Target, a YtxH domain-containing protein from Flavobacteriaceae: MKKTVFTLAMLFALSTSFVSCREEANKAEDKMEQAEENMEDAADDMEDAAEDAANDMEDAAEDTENSLKNAVNETGDAIENAANETGDAIENAANETGEAVNKAAKEVKETVDGDK

Starting design, an 86-residue minibinder: SEELRRVRRRIIRVMELIRKTLRRLDRVEGILRRMLARLPDPDSEIAQMLRRNIRKAERSQRFDRSGLRFLRSQLDLVEAAIRANQ

Predicted structure:
């Protein structure tokens, strides 16, 4: 059991090449909640921007080329922002995972040492 | 422990949000492709902007799929840690 938890922590450390590992558990929890909200908002904004651009194109018999370009640019910015918010949510989830696994490993060690 | 189970729930929630975002990206790409198909000049500045955005959406989908694979491995680690602590 103790080896298994330590092995899992090591595997977690090796698998975090996708994201950086850092920060205390409490800050990770707060960041994760914010990241979830930001991710949902960004995904909604992305779809709304694309629908607005399509509607502008349908409606714009005379709406200016600049207005349509702005709507298309906003769609591109929203796609990029959604990707960034998704990356933040993944990073925060990875950090919470590492903190929880490390805490569990320490609790097992303290229990075994106390029994000695 | 409670913390490990809380983290498991958060990973599952993020994976659900990523799947939802993937569906929205697919819809956005469809919208962008329909706009591109309607443009009379395929070499216009707007056509070029639409193609760039389609490529951005495709890159974002690939990133999100990689994120799902990564989070699935994290979910497996947390579940194994939960079993080890029982």
């Amino acid at each position: 059991m103790k080896k298994t938890v330590f092995t899992l922590a090591m595997l977690f450390a090796l698998s975090t090449s996708f994201v950086s590992c850092r920060e205390e558990a409490n800050k990770a929890e707060d960041k994760m909640e914010q990241a979830e909200e930001n991710m949902e908002d960004a995904a909604d904004d992305m779809e709304d921007a694309a629908e607005d651009a399509a509607n502008d194109m349908e409606d714009a018999a005379e709406d200016t080329e600049n207005s349509l370009k702005n709507a298309v640019n906003e769609t591109g910015d929203a796609i990029e922002n959604a990707a960034n918010e998704t990356g933040d949510a993944i990073e925060n989830a990875a950090n919470e995972t590492g903190e929880a696994v490390n805490k569990a490993a320490k609790e097992v060690k303290e229990t075994v040492d106390g029994d000695k | 422990s409670e913390e490990l189970r809380r983290v498991r729930r958060r990973i599952i929630r993020v994976m659900e949000l990523i799947r939802k975002t993937l569906r929205r990206l697919d819809r956005v790409e469809g919208i962008l492709r329909r706009m591109l198909a309607r443009l009379p000049d395929p070499d216009s500045e707007i056509a070029q902007m639409l193609r760039r955005n389609i490529r951005k959406a495709e890159r974002s989908q690939r990133f999100d799929r990689s994120g799902l694979r990564f989070l699935r491995s994290q979910l497996d680690l947390v579940e194994a840690a939960i079993r080890a602590n029982q």

The site ran along helical stretches of the target, roughly E29 to E58 and L68 to V108, where alanines, methionines and other nonpolar residues lay among many acidic side chains. Binder helix 1 followed the first stretch and also reached the second, while helix 2 lay along the second. All structures and binding effects described here were computed, not measured, and are at best plausible guesses. Each round modified the best design so far, called the reference.

Round 1 made the replacement K20R in helix 1, where the lysine grazed target E40. Predicted binding was about the same, and the starting design remained the reference. The arginine formed a salt bridge with E40, which apparently added little, perhaps because water competes well for surface charges.

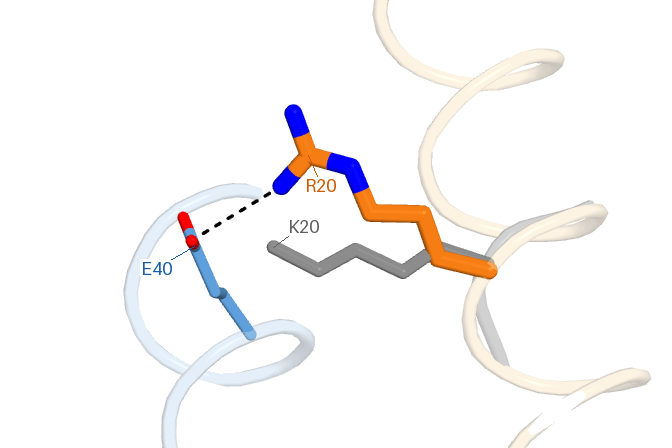
K20R beside target E40, with the old side chain in gray, the new one in orange and the target in blue. Only one of the repeated predictions is pictured each time, with dashes for its possible hydrogen bonds; the description keeps to bonds found in a majority of the models.

Round 2 combined T21V, A57V and Q61R. Binder T21 had lightly touched target M39, A43 and M46, A57 had brushed target I79, and Q61 had no stable partner. The set was predicted to be neutral and was not kept. V57 settled against I79, but V21 remained loosely engaged and R61 found no partner, so little extra surface may have been buried.

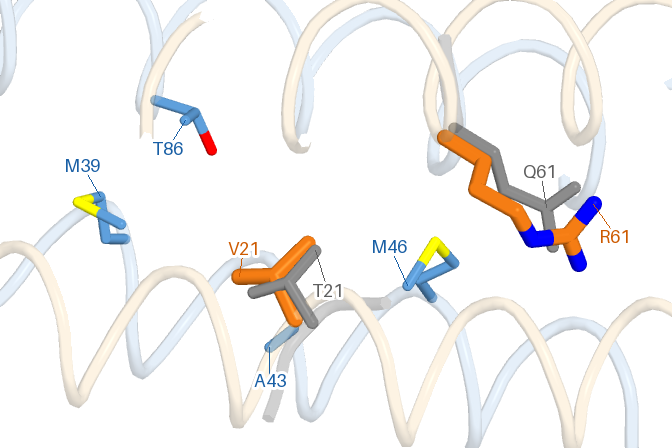
T21V and Q61R, with target M39, A43, M46 and T86.

Round 3 paired R24L in helix 1 with D64H in helix 2. The arginine had rested on target A43 and formed salt bridges with D44 and E47, while the aspartate only skimmed target T86. Predicted affinity increased, and this design became the reference. L24 lay against A43 and E47, and H64 contacted target A83 and hydrogen-bonded to T86. Nonpolar packing and the removal of a negative charge facing an acidic target could both have helped, but their effects were not separated.

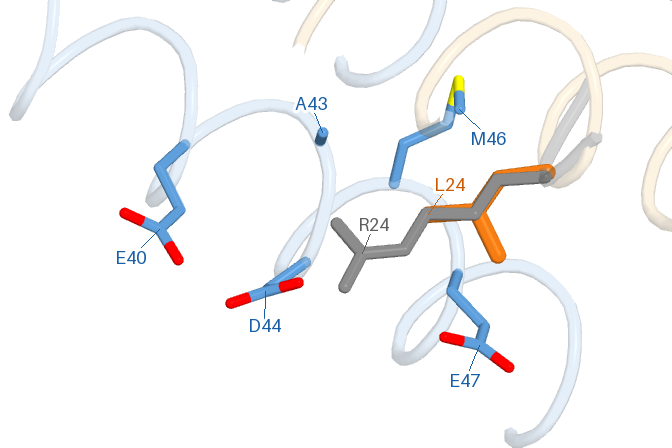
R24L among target E40, A43, D44, M46 and E47.

Round 4 introduced V7R, R10K and V28W in helix 1. V7 had contacted target E96, T97 and A100; R10 had touched target M32 and paired with E29 and E96; and V28 had sat against target A50 and I79. The variant underperformed by a wide margin in silico and was dropped. It could not be placed reliably on the target, so its contacts were unknown. Crowding where the small valines had been was one plausible cause.

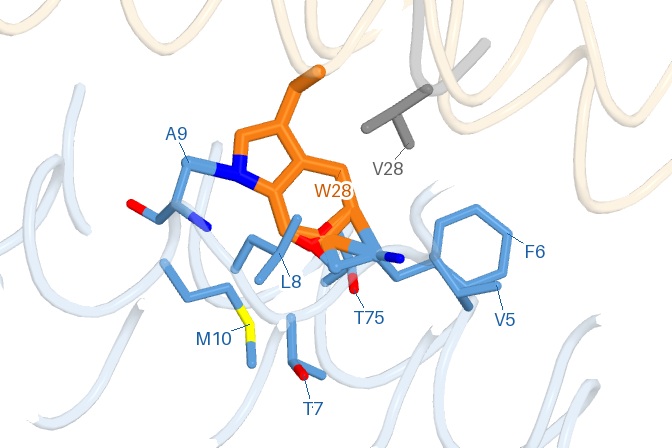
V28W, with target residues V5 through M10 and T75.

Round 5 tested R34N and F63R. Binder R34 had no lasting contact, whereas the F63 ring covered target A83, T86 and G87. Predicted binding was weaker, and the reference stood. N34 stayed unengaged, and R63 only grazed target A83 and N84. Loss of the ring was the likelier cause, since alanine and glycine leave a flat helical surface that suits an aromatic face.

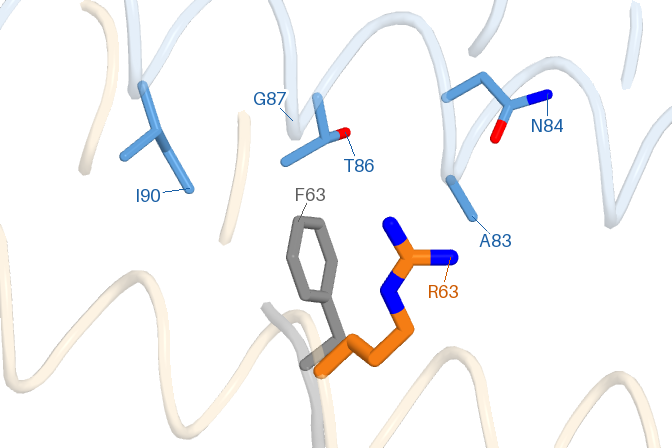
F63R near target A83, N84, T86, G87 and I90.

Round 6 made R10H alone, replacing the arginine that touched target M32 and formed salt bridges with E29 and E96. The replacement was predicted to be beneficial and was carried forward. H10 fitted among target M32, E36 and A93, with hydrogen bonds to E36 and N92. A compact polar ring linking both target stretches probably suited this spot better than a long, flexible cation.

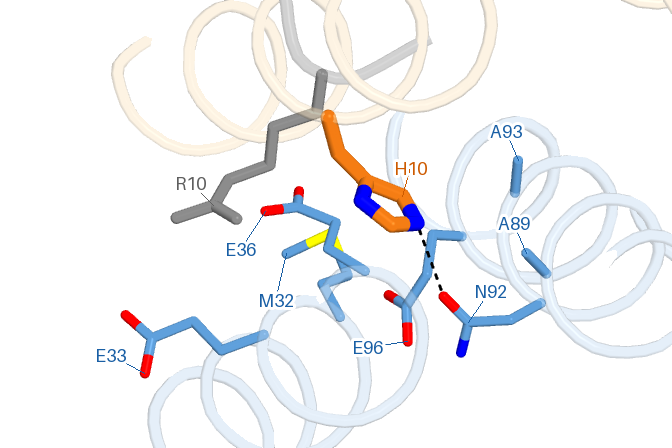
R10H amid target M32, E36, N92, A93 and E96.

Round 7 brought together R27N and I31V. R27 had formed a salt bridge with target E47, and I31 had leaned on target A50. Predicted affinity was essentially unchanged, and neither was retained. N27 hydrogen-bonded to E47 and V31 still reached A50, suggesting that the shorter side chains did much the same work.

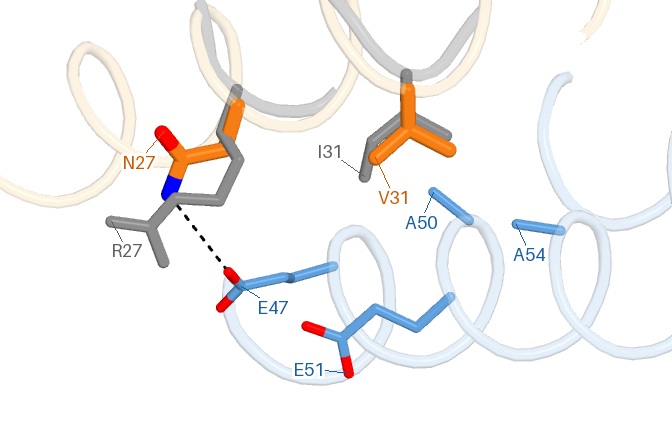
I31V and R27N opposite target E47, A50, E51 and A54.

Round 8 comprised K20R, A37D and F70I. K20 by then paired with target E40 and D44, A37 had no steady partner, and F70 lay over target I90 and A94. This design underperformed in silico and was set aside. R20 kept only the D44 bridge, D37 made no stable contact, and I70 scarcely reached I90. Reduced nonpolar coverage at position 70 was a likely cause, although the added negative charge may also have mattered.

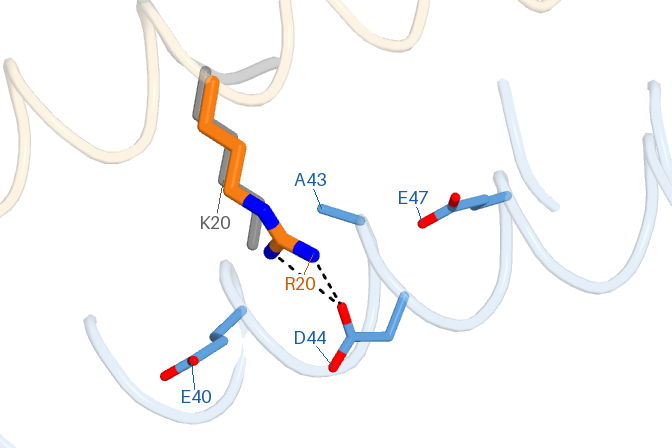
K20R with target E40, A43, D44 and E47.

Round 9 applied H10R, V28T and M35I. H10 had hydrogen-bonded to target E36 and N92, V28 had nestled among target M46, A50 and I79, and M35 had covered target A53, A54 and M57. Predicted affinity decreased, so the reference was unchanged. R10 regained the E96 salt bridge but lacked the histidine's hydrogen bonds, T28 retained only A50, and I35 kept the methionine's partners. The result agreed with round 6, and a hydroxyl in the nonpolar patch at position 28 may have added to the cost.

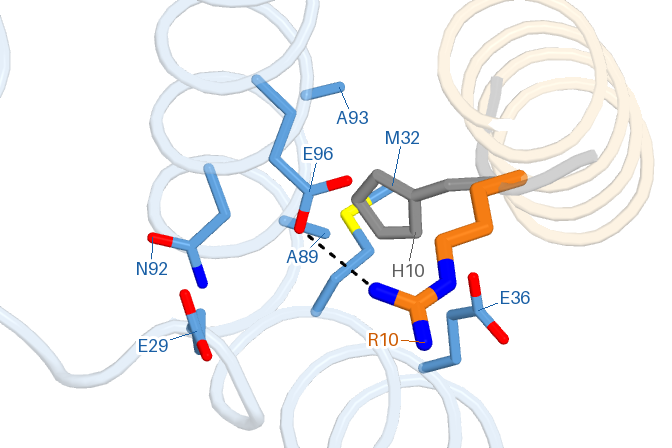
H10R shown with target E29, M32, E36, N92 and E96.

Round 10 tried R13Y, V28I and N85M. R13 had touched target E36 and paired with E40, V28 had contacted target M46, A50 and I79, and N85 had brushed target A104 and V108. The combination was predicted to be deleterious and was discarded. Y13 kept E36 and hydrogen-bonded to E40, M85 rested on A104, and I28 lost I79. The larger residue at 28 may have shifted the helices, as binder contacts with target A43 and A53 also changed.

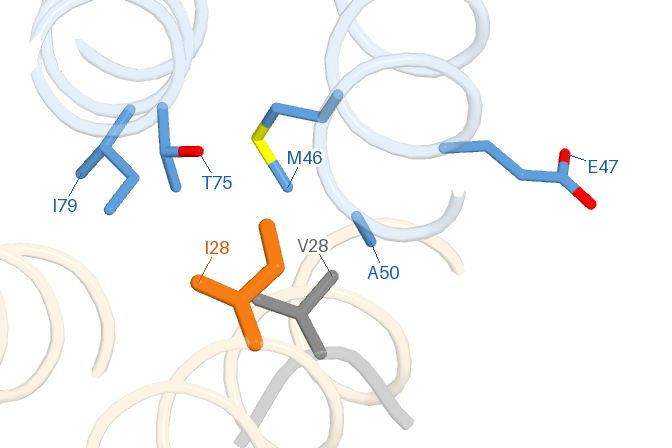
V28I among target M46, E47, A50, T75 and I79.

Round 11 made L24F and F63Y. The leucine had lain against target A43 and E47, and the phenylalanine against target A83, T86 and G87. Predicted binding was much weaker, and both were dropped. No trustworthy arrangement of the complex emerged, leaving no contacts to explain the result. Either the new ring at 24 or the hydroxyl at 63 might have lacked room.

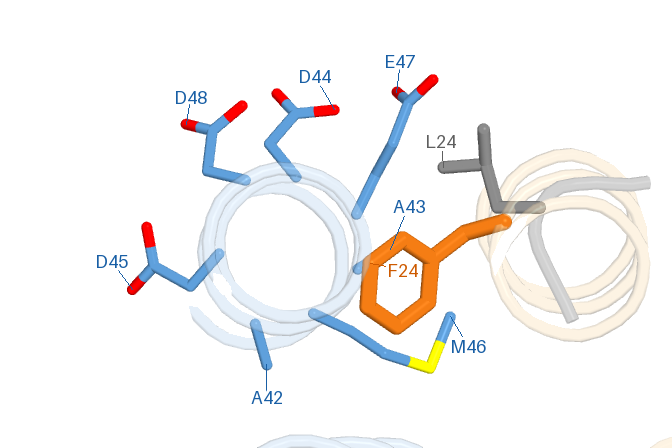
L24F, with the variant laid onto the earlier design's pose, beside target A42 through D48.

Round 12 placed N53Y and Q74I in helix 2. N53 had hydrogen-bonded to the backbone of target V72, and Q74 had lightly touched target A94 and T97. Predicted affinity decreased sharply, and the reference held. Y53 contacted target V72, N73 and G76, exchanging the backbone bond for one to N73, while I74 met T97. These local gains did not explain the outcome. The bulky ring may have displaced nearby helix 1, where M35 lost target A54 and R38 lost target E58.

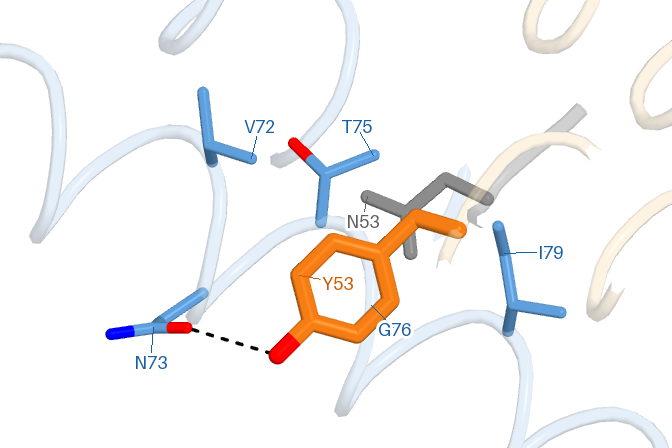
N53Y alongside target V72, N73, T75, G76 and I79.

Round 13 joined K20R and T21I with P40G in the binder's loop. K20 had formed salt bridges with target E40 and D44, T21 had touched target A43, and P40 had no stable contact. The variant outperformed the reference in silico and replaced it. R20 lay across A43 and paired with target D44 and E47, I21 spanned target A43 and A82, and G40 remained unengaged. Binder L24 and L25 gained target M46 and I79, respectively, though some other contacts lapsed. Since K20R alone had been neutral in the starting design, filling the space between the target helices with I21 was an attractive explanation, but no replacement was isolated here.

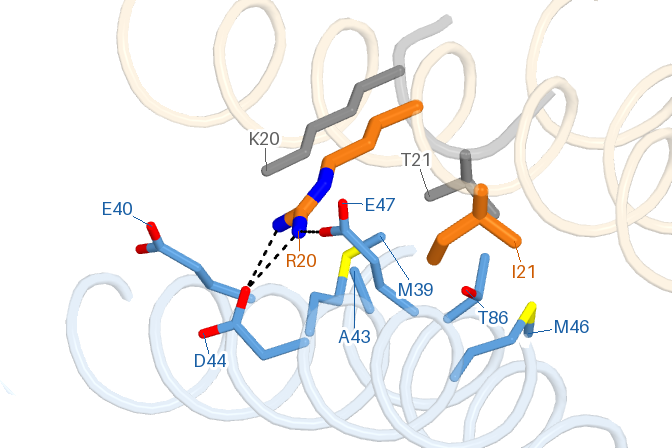
K20R and T21I, with target M39, E40, A43, D44, M46 and E47.

Round 14 examined R13F, at the arginine that rested on target E36 and paired with E40. It was predicted to be neutral and was not adopted. F13 kept the E36 contact without the salt bridge, implying that this charge pair contributed little.

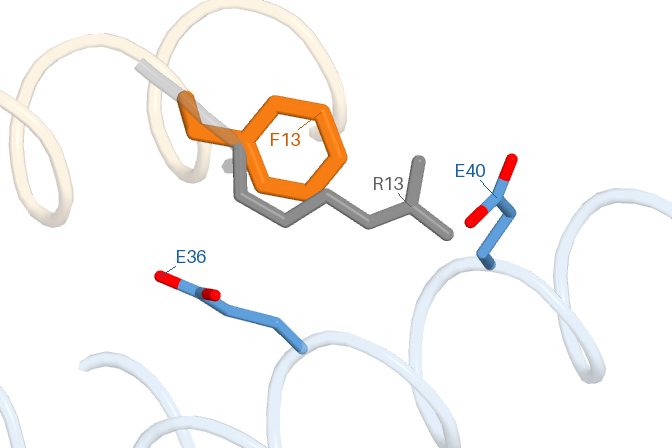
R13F next to target E36 and E40.

Round 15 made the single replacement L71F in helix 2, where the leucine had contacted target I90. It was predicted to be strongly deleterious, and leucine stayed. F71 left I90 for target A93, A94 and T97, while binder L4 lost target A100 and V101 and binder V7 lost target E96. The ring was probably too large for the leucine's space and rearranged this end of the interface, at a cost that new contacts did not repay.

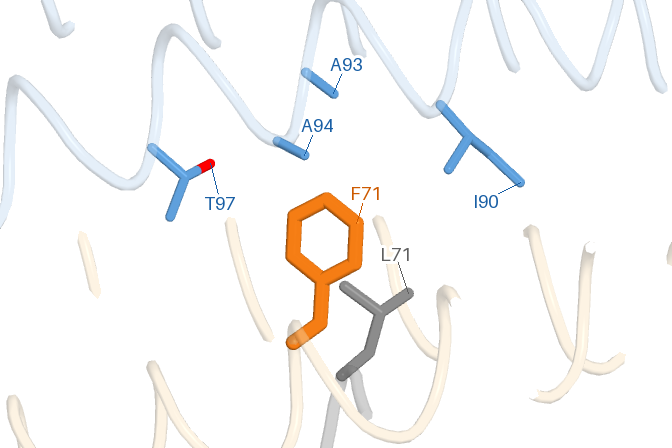
L71F facing target I90, A93, A94 and T97.

Round 16 combined I21M, R38V and N85A. I21 had spanned target A43 and A82, R38 had lain against target M57 and hydrogen-bonded to its backbone, and N85 had skimmed target A104 and V108. Predicted binding was weaker, and none was kept. M21 additionally reached target M39 and A42, but V38 and A85 had no steady partners. Losing the hold on M57 may have been responsible, as may the flexible methionine, whose arrival coincided with binder V14 losing target M39.

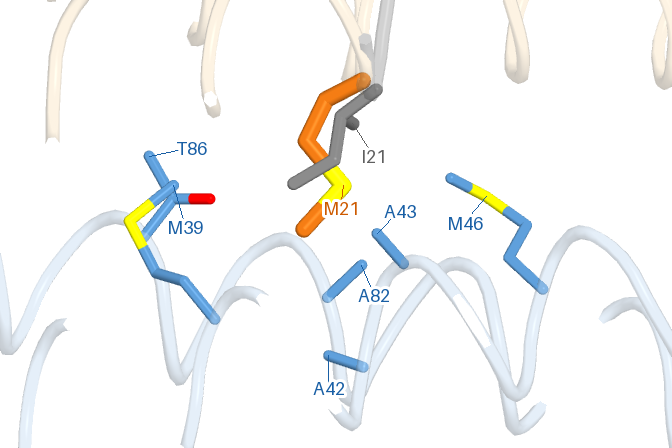
I21M surrounded by target M39, A42, A43, M46, A82 and T86.

Round 17 tested R20N, I21M and R38I. R20 had paired with target D44 and E47, I21 had touched target A43 and A82, and R38 had held target M57. A large decrease in predicted affinity left the reference in place. M21 contacted target A43, M46 and A82, whereas N20 and I38 made no lasting contact. The steeper fall than in round 16 suggested that a long, positive side chain at 20 mattered, although the variants also differed at 38 and 85.

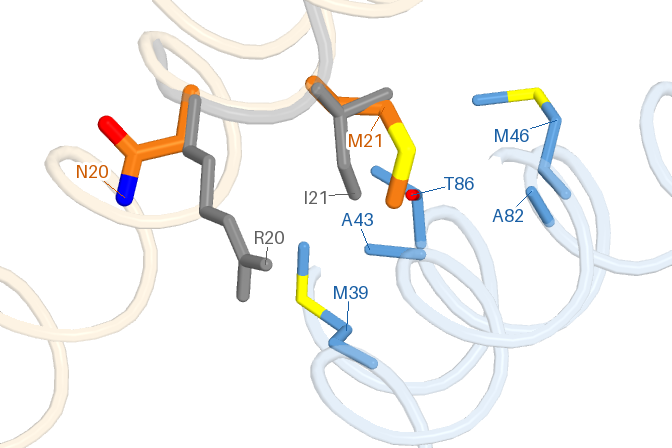
I21M and R20N, with the old binder laid onto the new pose, near target M39, A43, M46, A82 and T86.

Round 18 introduced H10S, L25M and E45W. H10 had linked target M32 and E36 with N92 and A93, L25 had sat against target M46 and I79, and E45 had formed a salt bridge with target K69. The design greatly underperformed in silico and was rejected. S10 kept M32 and E36 but lost the second stretch, and M25 retained the leucine's partners. W45 touched K69 and hydrogen-bonded to target E65. Both the lost link between stretches and the lost charge pair were plausible causes.

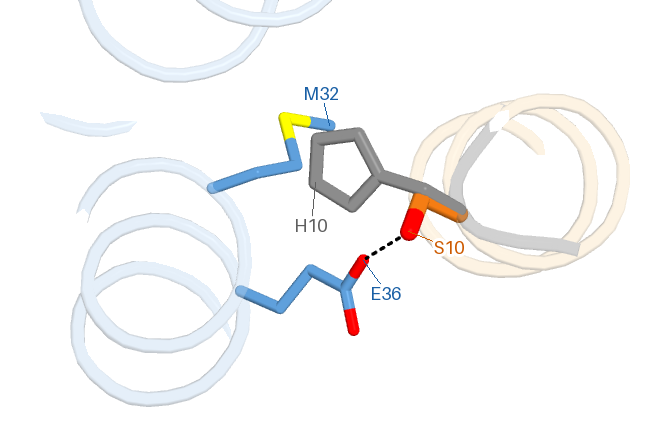
H10S, with the old binder laid onto the new pose, beside target M32 and E36.

The best design overall was that of round 13, which carried R10H, K20R, T21I, R24L, P40G and D64H. Its predicted binding was far stronger than that of the starting design, and its interface was modelled with confidence.

Final design: SEELRRVRRHIIRVMELIRRILRLLDRVEGILRRMLARLGDPDSEIAQMLRRNIRKAERSQRFHRSGLRFLRSQLDLVEAAIRANQ

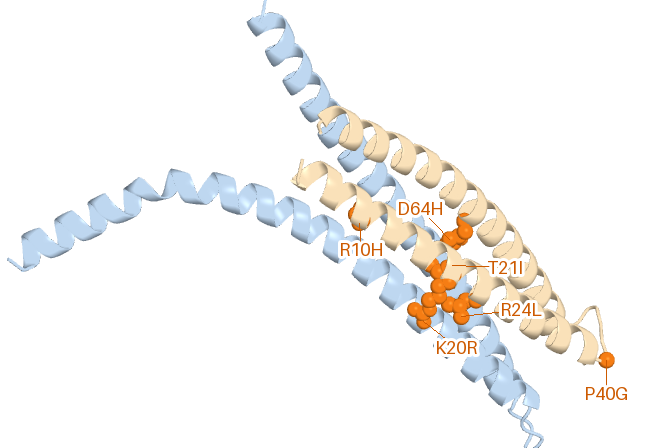
The whole final complex, with the target in pale blue, the binder in pale orange and side chains that differ from the start as orange spheres.

For this target, the predictions favored a binder with a closely fitted aliphatic stripe. Binder I21, L24, L25 and V28 covered target A43, M46, I79 and A82, and binder L71 met target I90. Phenylalanine appeared to suit binder position 63, over target A83 and G87, and position 70, over target I90 and A94. Compact hydrogen-bonding rings were favored at 10, between target E36 and N92, and possibly at 64, beside target T86. Of these preferences, only H10 and L71 rested on single replacements.

Charge was favored selectively. The predictions supported keeping a cation at binder position 20 near target D44 and E47 and, more tentatively, binder R38 against target M57 and binder E45 against target K69, whereas salt bridges from positions 10, 13, 24 and 27 were replaceable. They argued against phenylalanine at 71, and against combinations that added bulk at 7, 28 or 53, put an aromatic ring at 24, or removed the rings at 63 or 70. Overall, side chains sized to fit the target helices fared better than those that simply touched more of them.